The target is a DUF1433 domain-containing protein from Bacillaceae, with this sequence: MLSIVIMILLGGCQGDQYDKATTQKAGATATSYMNKNFLIEDIALGETYQTEMGGMAIEGTVNGDKKFTIHLNEDFTVDGLAIRTKNFPPRKDGCEEKVCDY

The binder is an antibody Fv, whose heavy and light chains start as: VH: QVQLVQSGAEVKKPGSSVKVSCKASGYTFIYRALEWVRQAPGQGLEWMGIIIPIRGTTDYNQRFKGRVTITADESTSTAYMELSSLRSEDTAVYYCARVERAIELGLDLWGQGTLVTVSS VL: DIVMTQTPLSLSVTPGQPASISCRSSQSLVNSRGYELLHWYLQKPGQSPQLLIYEGEYQFSGVPDRFSGSGSGTDFTLKISRVEAEDVGVYYCMQTLQRPHTFGQGTKLEIK

The site spans target strands bearing Glu47, Tyr49, Glu59, His71 and Asp79 through Ile83, along with loops bearing Glu52, Met53, Asn73 through Asp75, and Arg84 through Lys86. All structures and binding outcomes here are computed, not measured.

Binder residues are marked heavy or light and numbered sequentially along each chain; unmarked residues belong to the target. Each step modifies the current lead, the best design so far.

## Step 1: light E57D

Light Glu57, in CDR-L2, rests against target Lys86. With light E57D, predicted affinity falls below that of the starting design, which remains the current lead. The variant has no reliable pose. Since the charge is conserved, the shorter reach of aspartate may be responsible.

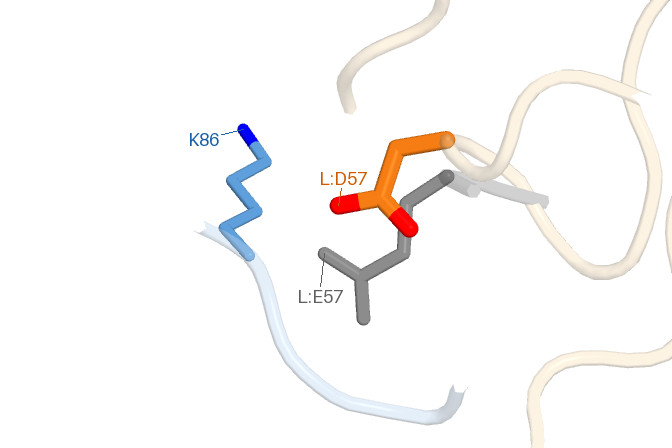
Light E57D beside target Lys86, with the old side chain gray, the new one orange and the target blue. The close-ups each come from a single predicted structure, whose polar contacts are dashed; the description keeps to bonds found in a majority of the models.

## Step 2: heavy R55Y, light R33H

Heavy Arg55 touches target Gly54, while light Arg33 forms salt bridges with Glu47 and Glu59 and lies against Tyr49. Heavy R55Y with light R33H is predicted to be affinity-neutral and is not kept. The new rings preserve the Gly54 and Tyr49 contacts, but the salt bridges disappear. New contacts from heavy Arg101 to Met53 and Gly54 may compensate.

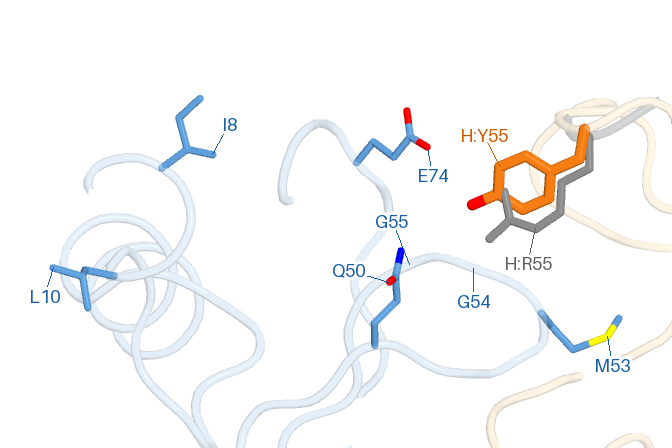
Heavy R55Y with target Met53, Gly54 and Glu74.

## Step 3: light N31S, light R33N

Light N31S alters a residue with no steady target contact, and light R33N removes the arginine that pairs with Glu47 and Glu59. The modelled variant binds far less favorably than the current lead. Its pose is uncertain. Asparagine may lose both the charge pairing and the Tyr49 packing that histidine preserves, although the serine could also contribute.

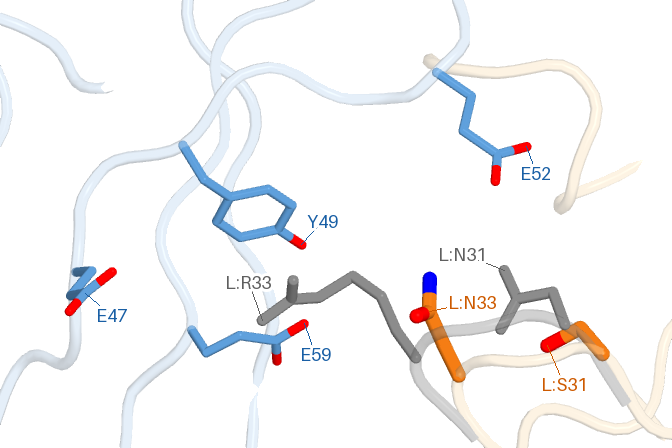
Light N31S and R33N with target Glu47, Tyr49 and Glu59.

## Step 4: light R33Y

Light R33Y alone replaces the same salt-bridging arginine. The predicted effect on binding is unfavorable, and no dependable pose emerges. A bulky, neutral ring plausibly suits this acidic patch less well than arginine or the smaller histidine.

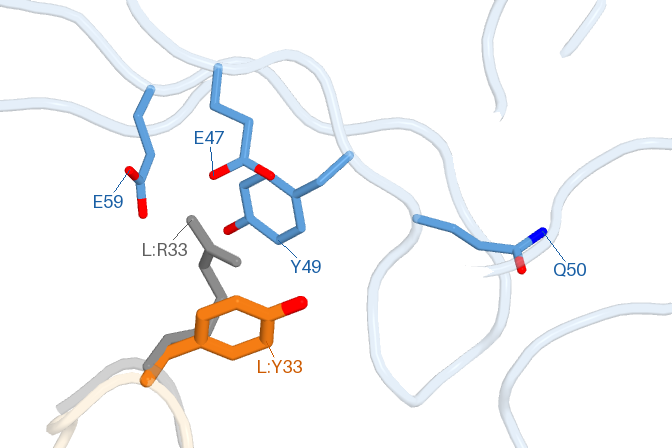
Light R33Y, overlaid on the earlier pose, with target Glu47, Tyr49 and Glu59.

## Step 5: heavy R32N, heavy R101F

Heavy R32N and R101F replace arginines that both pair with target Asp79; heavy Arg101 also contacts His71. Predicted affinity is about unchanged, and the current lead stands. Heavy Asn32 only grazes Asp79, but heavy Phe101 lies against Met53 and His71, and heavy Glu104 gains a salt bridge to Arg84. These gains may offset the lost ion pairs.

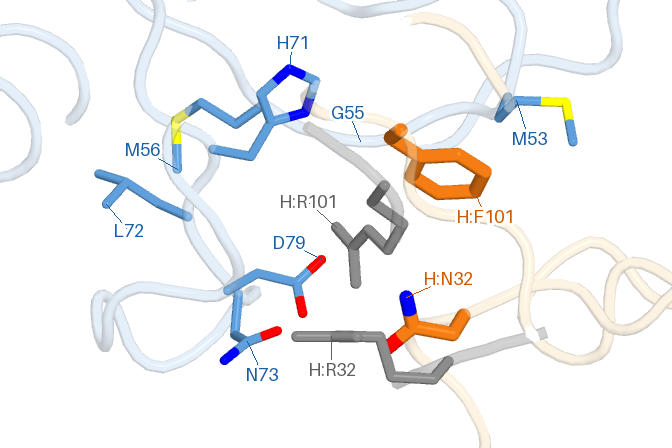
Heavy R32N and R101F with target Met53, His71 and Asp79.

## Step 6: heavy I54V, light E57D

Heavy I54V and light E57D shorten side chains that touch target Glu74 and Lys86, respectively. The pair is computed to reduce affinity, and its contacts cannot be assigned with confidence. Light E57D already fares worse alone, so the role of the valine is unresolved.

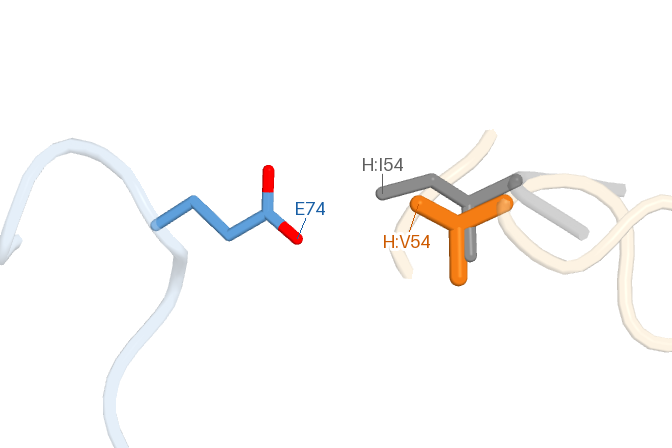
Heavy I54V, overlaid on the earlier pose, with target Glu74.

## Step 7: heavy E104Q, heavy L105Y

In CDR-H3, heavy Glu104 brushes target Tyr49 and Arg84, and heavy Leu105 rests on Met53. In the modelled complex, the heavy E104Q and L105Y variant binds more favorably and becomes the current lead. Heavy Tyr105 hydrogen-bonds to Glu52, heavy Gln104 stays marginal, and heavy Ala33, Ile52 and Ile54 gain contacts with Glu52 or Met53. The new hydroxyl may help, as may removing a negative charge near an acidic surface.

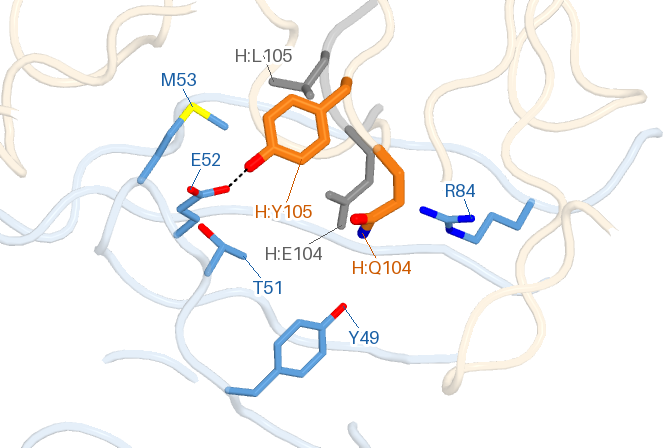
Heavy E104Q and L105Y with target Tyr49, Glu52, Met53 and Arg84.

## Step 8: heavy I103M, heavy G106A

Heavy Ile103 scarcely reaches target Ala82, and heavy Gly106 has no steady partner. The binding prediction for heavy I103M with G106A is favorable, and both are carried forward. Heavy Met103 only skims Leu81 and Ala82, and heavy Ala106 makes no lasting contact. Elsewhere, heavy Tyr31 gains a hydrogen bond to Asp75 and heavy Tyr105 meets Met53. The benefit may be indirect, through the shape or stiffness of CDR-H3.

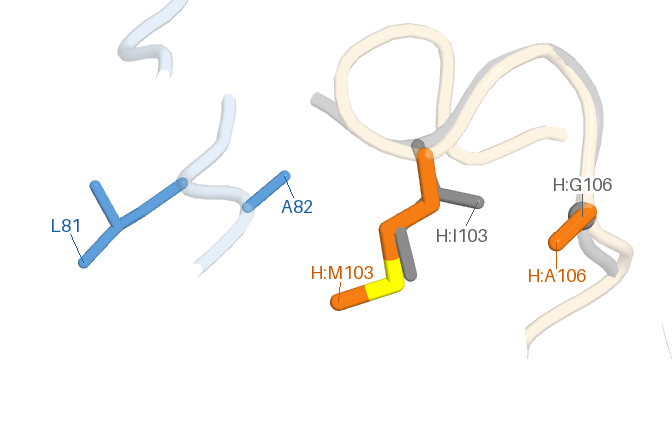
Heavy I103M and G106A with target Leu81 and Ala82, the old binder overlaid on the new pose.

## Step 9: heavy Y31R, heavy A106G

Heavy Y31R replaces a CDR-H1 ring that lies against target Asn73 and Asp75 and hydrogen-bonds to the latter; heavy A106G restores glycine at a noncontacting position. Predicted affinity diminishes versus the current lead. Heavy Arg31 keeps Asn73 and forms a salt bridge with Asp75, but heavy Arg32 loses packing and a hydrogen bond at Asp79. Losing the ring, loosening CDR-H3, or both may outweigh the new ion pair.

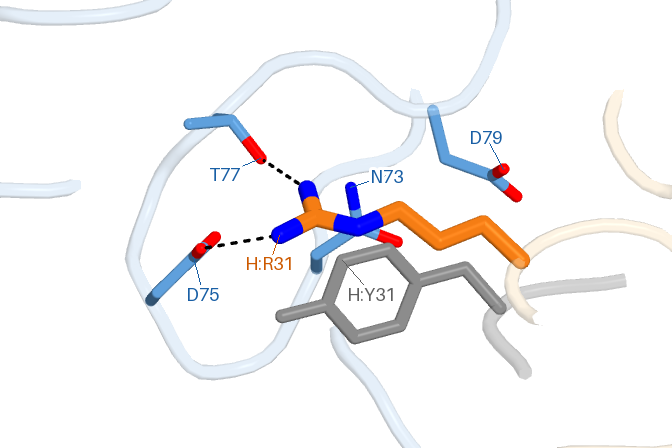
Heavy Y31R with target Asn73, Asp75 and Asp79.

## Step 10: heavy R55F, light Y54F

Heavy Arg55 now pairs with target Glu74, and light Tyr54, in the framework, hydrogen-bonds to the Ile83 backbone. Heavy R55F with light Y54F is predicted to be affinity-reducing. Heavy Phe55 settles on Met53 and Gly54, and light Phe54 on Ala82. Nonpolar contact apparently fails to repay the lost polar bonds, though neither replacement is isolated.

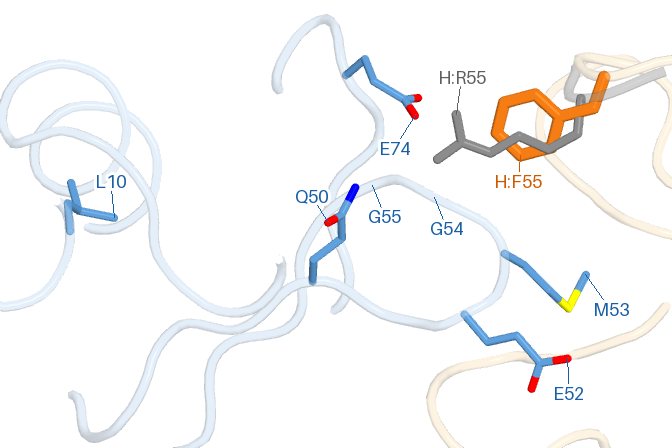
Heavy R55F with target Met53, Gly54 and Glu74.

## Step 11: heavy Y31T, heavy T57V

Heavy Y31T removes the ring facing Asn73 and Asp75, while heavy T57V alters a CDR-H2 residue without steady contact. The modelled variant binds far less favorably than the current lead. Heavy Thr31 hardly reaches Asn73 or Asp79, heavy Val57 remains unengaged, and heavy Arg101 loses contacts with Gly54 and His71. Threonine is probably too short to stand in for tyrosine, although the valine may share the cost.

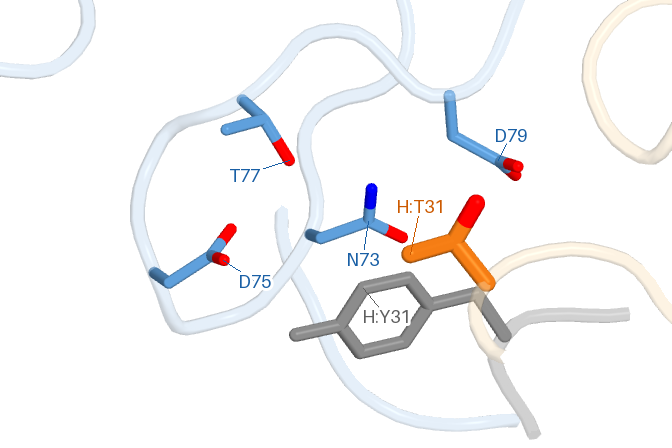
Heavy Y31T with target Asn73, Asp75 and Asp79.

## Step 12: heavy Y31H, heavy R55T

Heavy Y31H and R55T replace the partners of target Asp75 and Glu74, respectively. The computed effect on binding is strongly unfavorable. Heavy His31 keeps Asn73 but loses Asp75, and heavy Thr55 has no steady contact. Releasing both acidic residues of this loop is a likely cause.

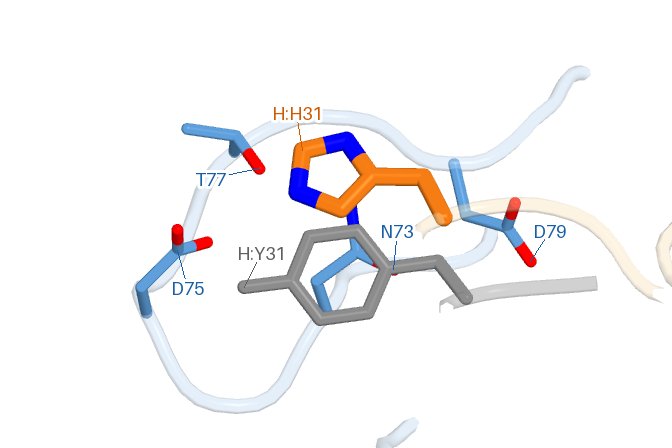
Heavy Y31H with target Asn73, Asp75 and Asp79.

## Step 13: heavy A33P

Heavy Ala33, in CDR-H1, lightly touches target Met53. With heavy A33P, predicted affinity improves, and the variant becomes the current lead. Heavy Pro33 and Ile50 now both press against Met53, although some contacts lapse, including the heavy Tyr105 hydrogen bond to Glu52. Proline probably gives the methionine a fuller nonpolar seat and may stiffen the loop.

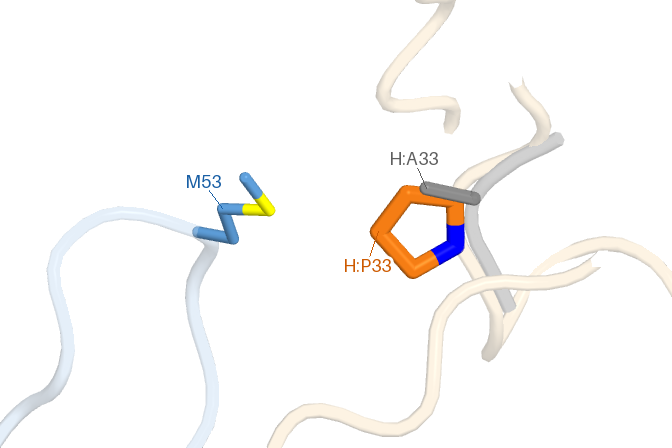
Heavy A33P with target Met53.

## Step 14: heavy A102N

Heavy Ala102 fits against target His71, Gly80 and Leu81, and its backbone hydrogen-bonds to Arg84. Heavy A102N is predicted to reduce affinity sharply. No trustworthy pose results, but the close surroundings of the alanine suggest little room for a larger, polar side chain.

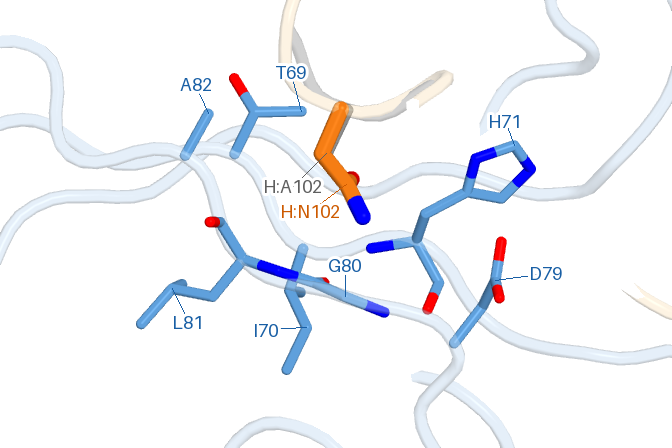
Heavy A102N with target His71, Gly80 and Leu81.

## Step 15: heavy R101P

Heavy Arg101 pairs with target Asp79, touches Met53 and His71, and hydrogen-bonds to Asn73 and the Met53 and Gly54 backbone. In the modelled complex, heavy R101P binds more favorably and becomes the current lead. Heavy Pro101 contacts only Met53, while heavy Tyr31, Ile52 and Ile54 gain packing on Asp75, Glu52 and Met53, respectively. A rigid nonpolar ring may be worth more here than polar bonds that require ordering and desolvating an arginine.

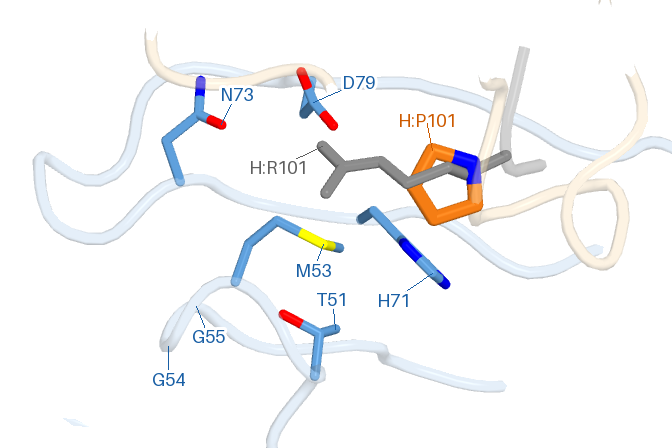
Heavy R101P with target Met53, His71, Asn73 and Asp79.

## Step 16: heavy E100P, heavy P101T

Heavy Glu100 skirts target Asp79, Gly80 and Leu81, and heavy Pro101 rests on Met53. For heavy E100P with P101T, the binding prediction is strongly unfavorable. Without a reliable pose, contacts cannot explain this; shifting the proline may distort CDR-H3.

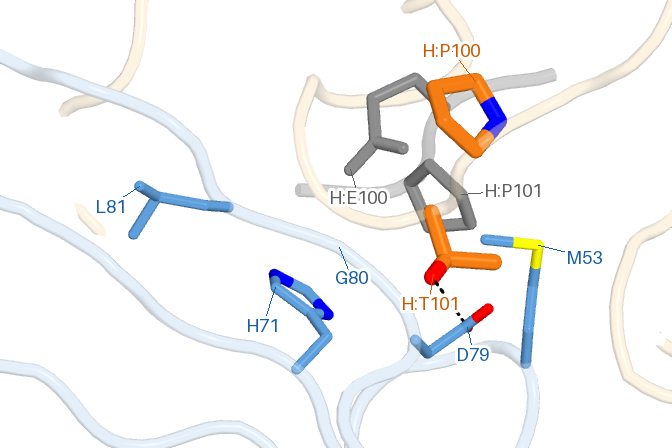
Heavy E100P and P101T with target Met53, Asp79, Gly80 and Leu81.

## Step 17: light L97Y

Light L97Y replaces a CDR-L3 leucine that has no steady target contact. Predicted affinity is roughly retained, and the current lead stays. The tyrosine also finds no partner. Contacts from heavy Arg55 to Glu74 and light Tyr58 to Thr85 lapse without evident cost.

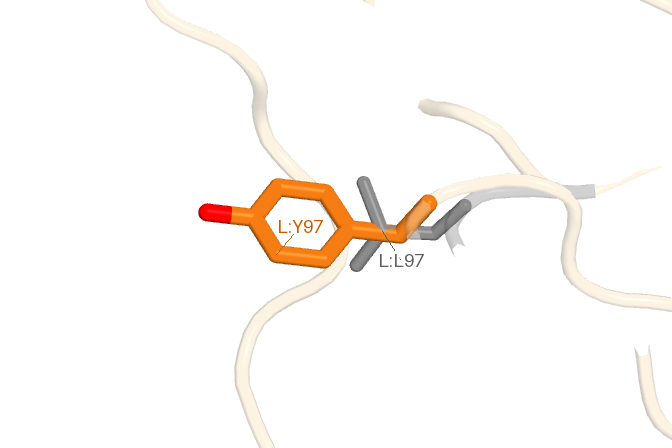
Light L97Y, with no target residue close enough to draw.

## The resulting design

The best design overall carries heavy A33P, R101P, I103M, E104Q, L105Y and G106A, with the light chain unchanged. It is predicted to bind far better than the start, through a confidently modelled interface.

Its sequence is: VH: QVQLVQSGAEVKKPGSSVKVSCKASGYTFIYRPLEWVRQAPGQGLEWMGIIIPIRGTTDYNQRFKGRVTITADESTSTAYMELSSLRSEDTAVYYCARVEPAMQYALDLWGQGTLVTVSS VL: DIVMTQTPLSLSVTPGQPASISCRSSQSLVNSRGYELLHWYLQKPGQSPQLLIYEGEYQFSGVPDRFSGSGSGTDFTLKISRVEAEDVGVYYCMQTLQRPHTFGQGTKLEIK

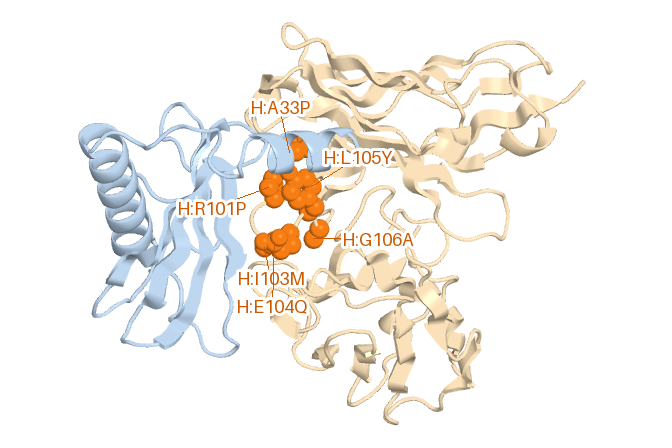
The final complex, with the target pale blue, the binder pale orange and the replaced side chains as orange spheres.

## What the target wants

The predictions favor a nonpolar seat for target Met53, built from heavy Pro33, Ile52, Ile54 and Pro101, and a small residue at heavy 102 against His71 and Leu81. Single replacements support both prolines and the alanine. Heavy Met103 at Ala82 and heavy Tyr105 at Glu52 are favored only as members of paired replacements.

Around this center, they favor hydrogen-bond donors and positive charges facing the target's acids: heavy Tyr31 at Asp75, heavy Arg32 at Asp79, heavy Arg55 at Glu74 and light Arg33 at Glu47, though each arginine is dispensable in some combination. Light Tyr54 bonds to the Ile83 backbone. Light Tyr35, Glu55 and Tyr58 surround Arg84, and light Arg99 pairs with Glu52, but these remain untested.

The predictions disfavor asparagine at heavy 102, tyrosine at light 33, shortening light Glu57, and moving the CDR-H3 proline to heavy 100. Every tested pair that removes heavy Tyr31 also lowers predicted affinity.